A binder for this site on HPr, a phosphocarrier protein from Mycoplasmatota, has to satisfy two kinds of chemistry at once. A helical patch exposes greasy side chains that are best shielded from water, while the neighbouring strand and loops offer backbone groups that need hydrogen-bond partners, along with charged lysines.

The target sequence is: MKSFKATIIDPFGLHVRTATVLSSKMGGFKSKVTLKIVGGATADVKSIINLMSLAVKQNTAVEFIIEGEDEEKAYEELQKALKDNKLI

The starting binder, a nanobody, is: QGQLVESGGGLVQPGGSLRLSCADAGSTFSRYVVAWYRQAPGKERELVARIPTDGGIDYADFVKGRFTISRDNAKSTLYLQMNSLKPEDTAMYYCARFLLRGLQFLSYWGQGTRVTVSA

Co-folded model of the target and the binder:
């Protein structure tokens, strides 16, 4: 299991275009990929509708949790996608 | 006027219980992600519990073990059983349903029901 904490910096939070990018990139991995609002609820990163229903806003503290056979690659790819899309 | 109507809020002592209901007069719940949110005074609206279309129910950490979300698709009704209530659970509680149509995220919200937990 690999995990990391981050703060969402996008002025519009986690919006549908960014959710689509994350879901698409993580969908190719066998690992389970979870976004958790610190102290709050979670979403499957591979599911756009689950991500959007979290209503993650700018300055929200979150934790990403990656668990599976290919977790190292998924972890690296997730961090790259988040930074490339300026979400963190 | 939205399609979602919440009821069951009220004033309750700490440790008490309430059951919230949310009726959806115009729709079949089985196609939607359904959820309860709350907004306390001076705070942002936050997800309390969610039933996805395809699996496991999710609860915010701050309510785990105390609240139970359920739905009755035949009655198009969403429920939130709230036990062991604490003053910090005081908030306006909203039901919502969500649909993803292509890349279009559609959200439908109720008007809310107030829950006050007061010693």
């Amino acid at each position: 299991m690999k995990s990391f904490k981050a703060t969402i910096i996008d002025p519009f939070g986690l919006h549908v275009r960014t959710a689509t990018v994350l879901s698409s990139k993580m969908g190719g991995f066998k690992s389970k990929v979870t976004l958790k609002i610190v102290g709050g609820a979670t979403a499957d990163v591979k599911s756009i509708i689950n991500l959007m229903s979290l209503a993650v806003k700018q300055n929200t503290a979150v934790e990403f949790i990656i668990e599976g056979e290919d977790e190292e690659k998924a972890y690296e790819e997730l961090q790259k996608a988040l930074k490339d899309n300026k979400l963190i | 006027q939205g399609q979602l109507v919440e009821s069951g809020g009220g004033l309750v002592q700490p440790g008490g219980s309430l059951r919230l209901s949310c009726a959806d007069a115009g729709s079949t719940f089985s196609r939607y992600v359904v959820a309860w949110y709350r907004q306390a005074p001076g705070k942002e609206r936050e997800l309390v519990a969610r039933i996805p279309t395809d699996g496991g129910i999710d609860y915010a950490d701050f309510v785990k073990g105390r609240f139970t979300i359920s739905r009755d698709n035949a009655k198009s009704t969403l429920y939130l059983q709230m036990n062991s209530l604490k003053p910090e659970d005081t908030a306006m509680y909203y039901c919502a349903r969500f649909l993803l149509r292509g890349l279009q995220f559609l959200s439908y919200w109720g008007q809310g029901t107030r829950v006050t937990v007061s010693a």

Numbering runs sequentially along each chain, without an antibody scheme. All structures and binding outcomes here are predictions, with no experimental measurement behind them.

At the outset, the binder's CDR3 loop covers the helical patch at target I48, I49, M52 and S53. CDR2 runs along target G39 to T42, and binder E44 and D61 form salt bridges with target K57 and K36, respectively. Each round mutates the current lead, initially this starting nanobody.

Q: Round 1 makes R50Y and L100M. In CDR2, R50 hydrogen-bonds to the target's T42 backbone and S53; in CDR3, L100 rests against target I48 and I49. Does predicted binding drop?

A: Yes, sharply, and the starting design stays. The variant cannot be placed reliably on the target. Tyrosine may be unable to reproduce arginine's spread of hydrogen bonds, though the methionine could also contribute.

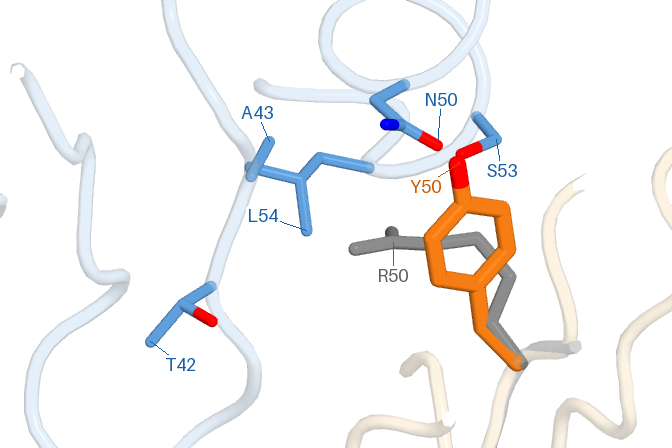
R50Y laid onto the earlier pose, with the old side chain gray, the new one orange, and target T42, A43, N50, S53 and L54 blue. Throughout, dashed lines are the polar contacts of just the one model drawn; the description keeps to bonds found in a majority of the models.

Q: Round 2 pairs Y59W with L100E. Y59 in CDR2 grazes target G40 and A41, while L100 covers target I48 and I49. What is the predicted binding outcome?

A: Greatly impaired binding, so neither mutation is kept. No dependable pose emerges. Burying a carboxylate against two isoleucines is probably costly, and tryptophan may crowd the strand.

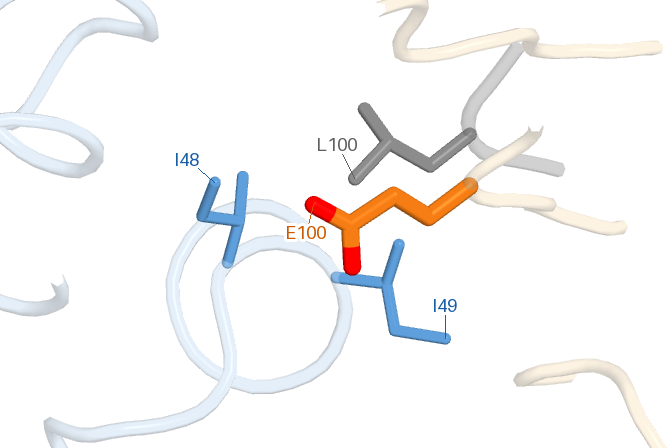
L100E beside target I48 and I49.

Q: Round 3 tries L100W and L103I in CDR3, where L100 meets target I48 and I49 and L103 leans on target T20. Is predicted binding worse or better?

A: Worse, and the pair is dropped. The variant's placement is uncertain. Both replacements are hydrophobic, which suggests that shape matters as well as greasiness.

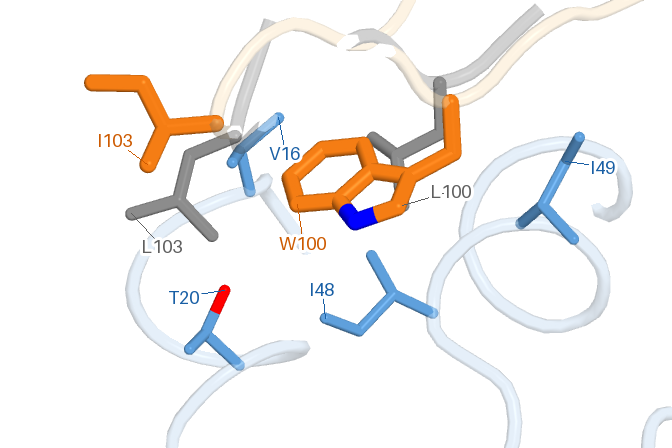
L100W and L103I with target V16, T20, I48 and I49.

Q: Round 4 brings F98L and R101P to CDR3. F98 lies against target I49 and S53, and R101 has no lasting target contact. Does modelled binding drop?

A: Yes, steeply, and the current lead is unchanged. There is no trustworthy pose to inspect. Proline restricts the backbone and might distort the loop, but this pair cannot assign the loss to either mutation.

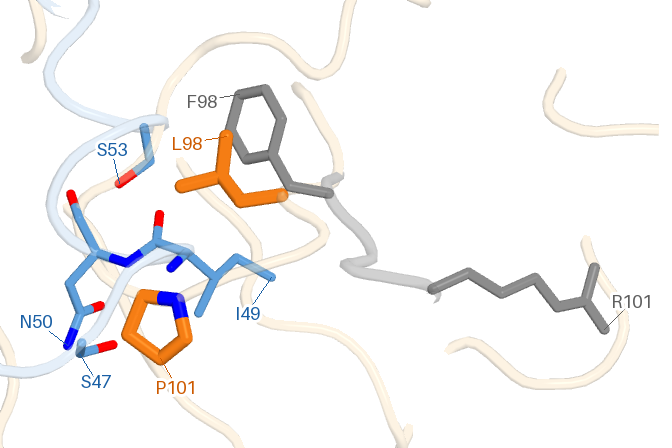
F98L and R101P overlaid on the earlier pose, near target S47, I49, N50 and S53.

Q: Round 5 combines D58H and L103T. D58 in CDR2 sits against target T42 and hydrogen-bonds to its backbone and side chain; L103 contacts target T20. How does predicted binding fare?

A: It improves, and both mutations enter the current lead. H58 keeps the backbone hydrogen bond and lies against both target A41 and T42, while T103 only brushes target V16 and T20. Binder F105 gains contact with target V16, and binder R50 loses its bond to target S53. The histidine ring may cover the strand better while remaining polar, although the credit could belong to either mutation.

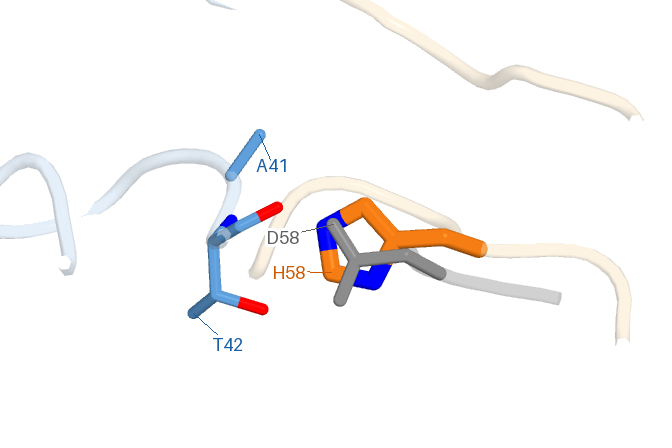
D58H beside target A41 and T42.

Q: Round 6 makes L99G and T103L in CDR3. L99 skims target I49, and T103 skims target V16 and T20. Is modelled binding worse or better?

A: Worse, so the round 5 design stays. G99 and L103 make only faint contact, with target I49 and V16 respectively, and the pose shifts. Binder V33 gains contact with target N50 and S53, and binder R50 bonds to the target's N50 backbone. However, framework Y37 loses its bond to the target's S53 backbone, and binder E44 and L47 no longer nestle against target K57 and A41. Glycine may loosen the loop enough to reseat the binder.

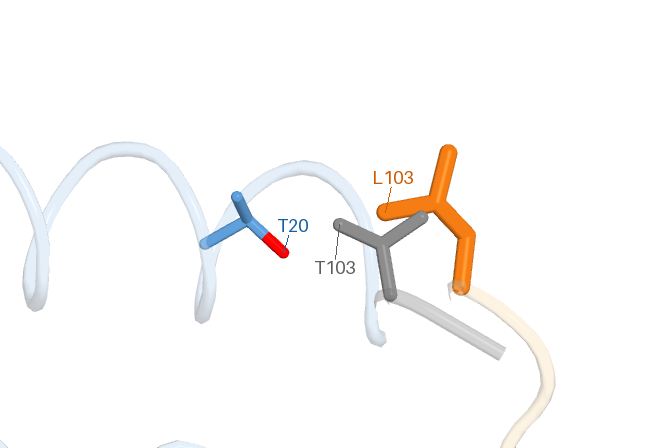
T103L near target T20.

Q: Round 7 tries L99N and L100V. L99 lightly touches target I49, while L100 spans target I48 and I49. Does predicted binding drop?

A: Yes, it drops, and neither is retained. N99 still just grazes target I49, and V100 keeps target I49 but loses I48. Valine, one carbon shorter than leucine, probably lacks the reach to cover both.

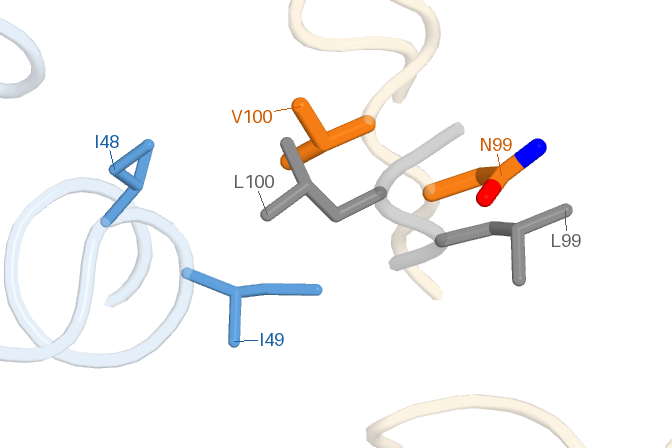
L100V and L99N with target I48 and I49.

Q: Round 8 introduces H58Y and F105Y. H58 contacts target A41 and T42 and bonds to the latter's backbone; F105 in CDR3 covers target V16, I49 and M52. What is the computed outcome?

A: Severely impaired binding, leaving the current lead in place. No reliable pose is found. Tyrosine might be too long for the hydrogen bond at 58, or might push a hydroxyl into a nonpolar patch at 105.

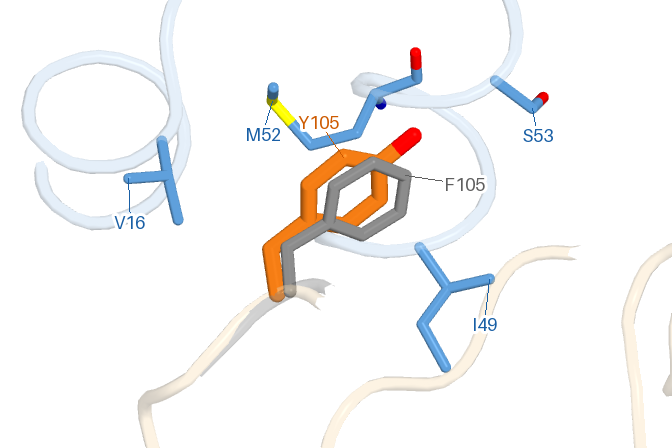
F105Y among target V16, I49, M52 and S53.

Q: Round 9 pairs L99W with F105V. L99 brushes target I49, and F105 rests on target V16, I49 and M52. Is predicted binding worse or better?

A: Much worse, and the pair is discarded. With the pose unresolved, one plausible reading is that valine leaves the hydrophobic patch underfilled. The bulky tryptophan could also disturb the loop.

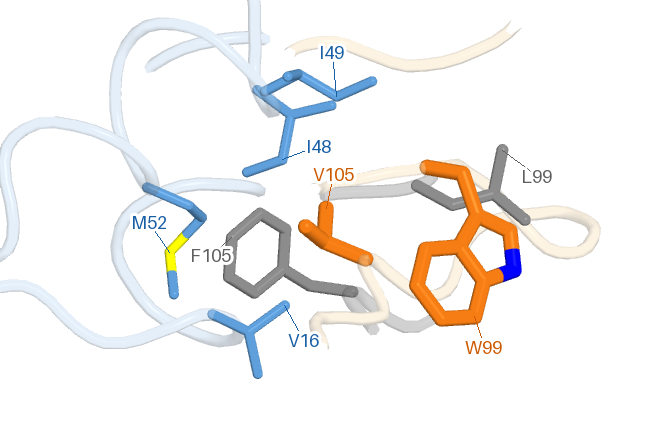
F105V and L99W with target V16, I48, I49 and M52.

Q: Round 10 makes R50G and F98A. Binder R50 now hydrogen-bonds to the target's T42 backbone and N50, while F98 contacts target I49 and S53. Does computed binding drop?

A: Yes, heavily, so both are set aside. The variant has no convincing placement. Stripping away two large side chains probably removes hydrogen bonds and leaves a gap in the middle of the interface.

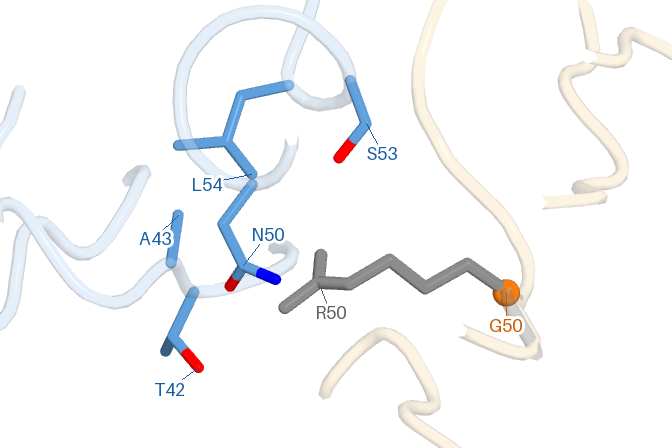
R50G laid onto the earlier pose, with target T42, A43, N50, S53 and L54.

Q: Round 11 tries F98P and F105S. F98 meets target I49 and S53, and F105 meets target V16, I49 and M52. What happens to predicted binding?

A: It is greatly impaired, and the current lead stands. New contacts cannot be assigned reliably. Losing both rings likely uncovers much of the helical patch, and proline may also bend the base of CDR3.

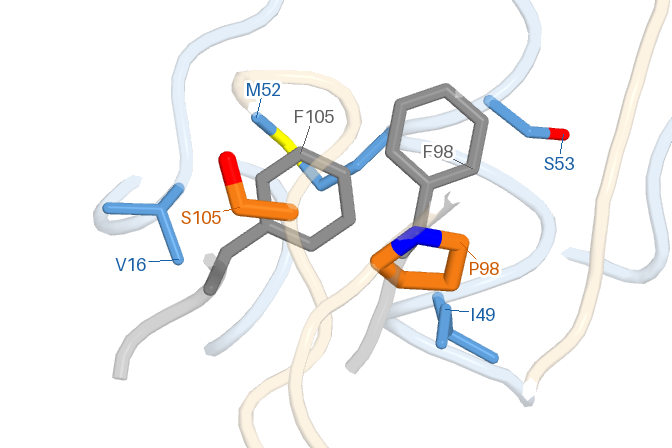
F105S and F98P overlaid on the earlier pose, with target V16, I49, M52 and S53.

Q: Round 12 combines R50K and L100D. R50 bonds to the target's T42 backbone and N50; L100 sits on target I48 and I49. Is modelled binding worse or better?

A: Far worse, and neither carries forward. No settled pose appears. Lysine preserves the charge but lacks arginine's broad, flat set of donors, and aspartate puts a charge against hydrocarbon. Either could explain the loss.

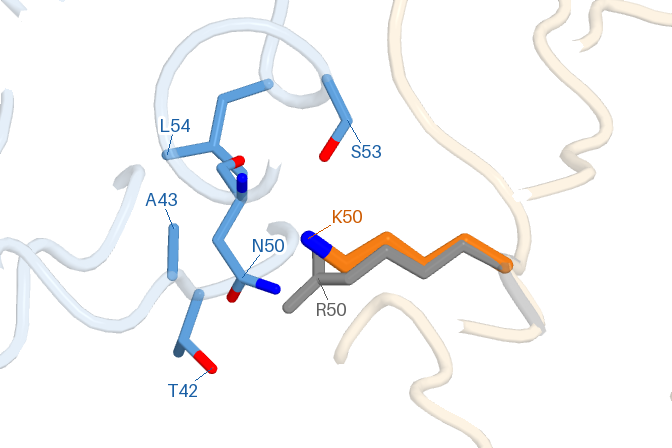
R50K laid onto the earlier pose, near target T42, A43, N50, S53 and L54.

Q: Round 13 makes F98L and L99Q. F98 lies against target I49 and S53, while L99 only grazes target I49. Does predicted binding drop?

A: No, it climbs substantially, and both mutations join the current lead. L98 contacts target S53, Q99 grazes target I49, and binder R50 regains its hydrogen bond to target S53. The smaller leucine may give the arginine room, and glutamine may suit a largely exposed position, but these modest contact changes do not fully explain so large a gain. F98L also appears in round 4, so its partner mutation or the surrounding sequence evidently matters.

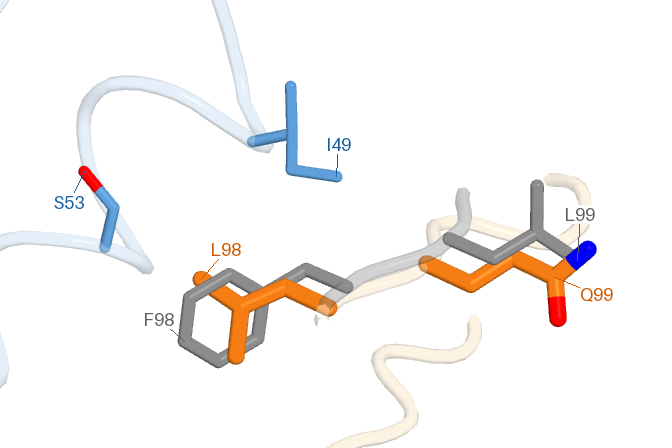
F98L and L99Q beside target I49 and S53.

Q: Round 14 tries H58L and L98V. H58 lies against target A41 and T42 with a hydrogen bond to the latter's backbone, and L98 touches target S53. What is the modelled outcome?

A: Badly impaired binding, so the round 13 design stays. The pose is undetermined. Leucine's side chain cannot hydrogen-bond to the strand, a likely cost, and valine may fall short of the helix.

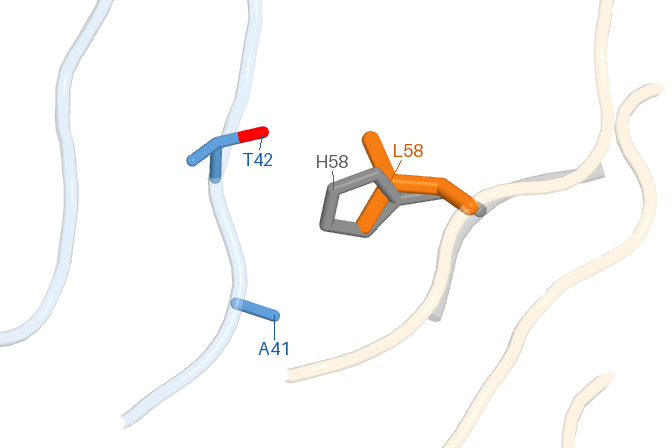
H58L beside target A41 and T42.

Q: Round 15 pairs H58F with L100G. H58 engages target A41 and T42, and L100 covers target I48 and I49. Is predicted binding worse or better?

A: Worse by a wide margin, and both are dropped. No credible pose results. Phenylalanine offers a ring without histidine's hydrogen-bonding nitrogens, and glycine offers no side chain, so both halves of the interface probably suffer.

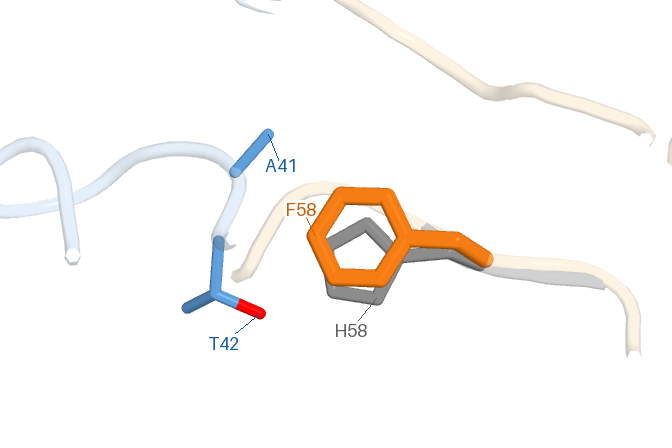
H58F overlaid on the earlier pose, with target A41 and T42.

Q: Round 16 makes R50Y and T103V. R50 bonds to the target's T42 backbone, N50 and S53, while T103 just reaches target V16. Does modelled binding drop?

A: Yes, sharply, and the current lead holds. The variant cannot be positioned with confidence. Because R50Y accompanies a large loss in round 1 too, disrupting the arginine's hydrogen bonds is the likelier cause.

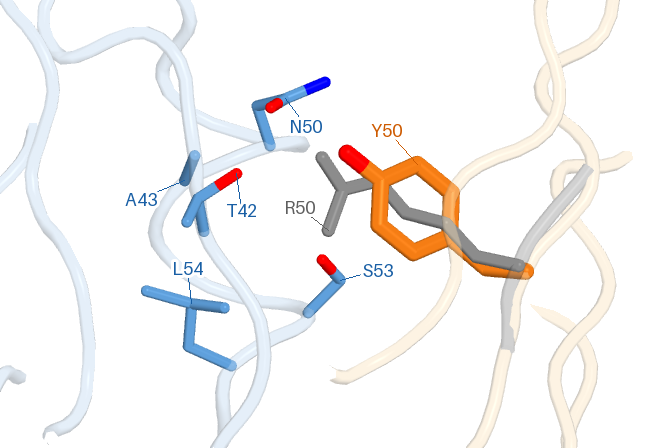
R50Y laid onto the earlier pose, among target T42, A43, N50, S53 and L54.

Q: Round 17 combines H58D and L100I. H58 covers target A41 and T42 and bonds to the latter's backbone; L100 spans target I48 and I49. How does predicted binding fare?

A: It is impaired, and neither is kept. D58 hydrogen-bonds to the backbone and side chain of target T42 but lacks histidine's packing, while I100 still meets both isoleucines. Binder L47 gains contact with target L54, and binder D61 adds a backbone hydrogen bond with target G39. Lost coverage of the strand may outweigh these additions, although isoleucine's different branching could also matter.

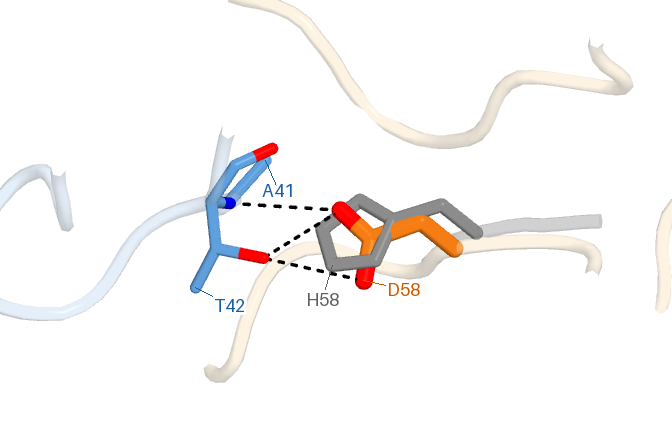
H58D beside target A41 and T42.

Q: Round 18 tries V33M and R50L. V33 in CDR1 rests on target I49, and R50 links the target's T42 backbone, N50 and S53. Is computed binding worse or better?

A: Much worse, so the pair is rejected. There is no dependable pose. Leucine cannot replace arginine's hydrogen bonds, and the longer methionine might crowd the helix.

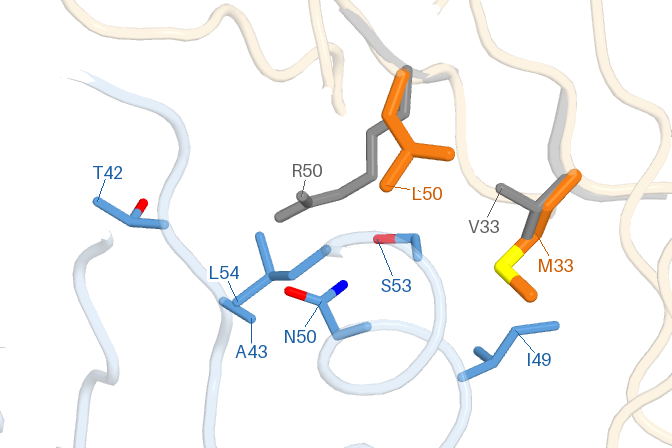
R50L and V33M overlaid on the earlier pose, with target T42, A43, I49, N50, S53 and L54.

Q: Round 19 makes H58D and S107N. H58 contacts target A41 and T42, while S107 in CDR3 has no consistent target contact. Does predicted binding drop?

A: Yes, greatly, and the current lead remains. No reliable pose is obtained. Losing histidine's packing may contribute, but the contacts do not explain why the fall is larger than in round 17.

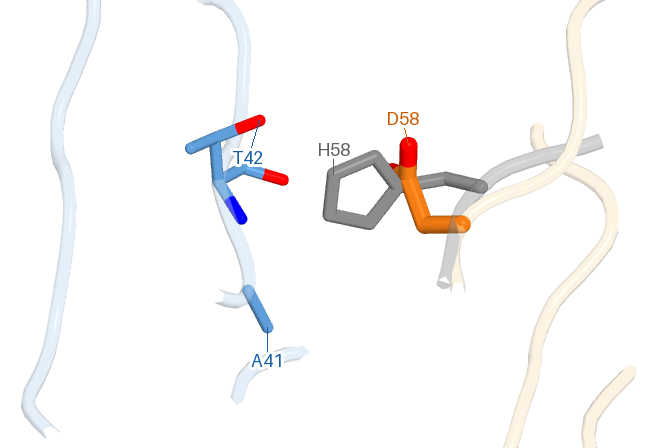
H58D with target A41 and T42.

Q: Which design comes out best?

A: The round 13 design, carrying D58H, F98L, L99Q and L103T. It is predicted to bind far better than the starting nanobody, and its interface is modelled with moderate confidence.

Its sequence is: QGQLVESGGGLVQPGGSLRLSCADAGSTFSRYVVAWYRQAPGKERELVARIPTDGGIHYADFVKGRFTISRDNAKSTLYLQMNSLKPEDTAMYYCARLQLRGTQFLSYWGQGTRVTVSA

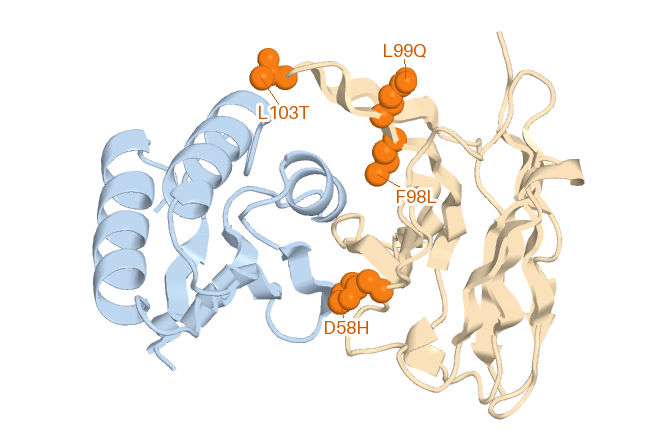
The whole final complex, with the target pale blue, the binder pale orange, and side chains that differ from the start as orange spheres.

Q: What does this target want from a binder?

A: The predictions favor hydrogen bonding along the strand and well-fitted hydrophobic side chains over the helices. Since all mutations come in pairs, preferences at single positions are inferences.

On the polar side, they favor arginine at binder position 50, bridging the target's T42 backbone to its N50 and S53, and histidine at binder position 58, combining a backbone hydrogen bond with coverage of target A41 and T42. The framework, never mutated here, also contributes: Y37 meets target S53, E44 meets target K57, L47 and A60 to F62 line target G39 to A41, and D61 pairs with target K36.

On the hydrophobic side, they favor binder L100 across target I48 and I49, binder F105 against target V16 and M52, and binder V33 on target I49. Leucine at binder position 98 does well together with glutamine at 99, and the lightly engaged positions 99 and 103 can take polar residues.

The predictions argue against replacing binder R50, even with lysine, or exchanging H58 for aspartate, tyrosine or a nonpolar residue. They also disfavor charge or a change of shape at binder position 100, a smaller or more polar side chain at 105, and glycine or proline at the CDR3 positions where they are tried.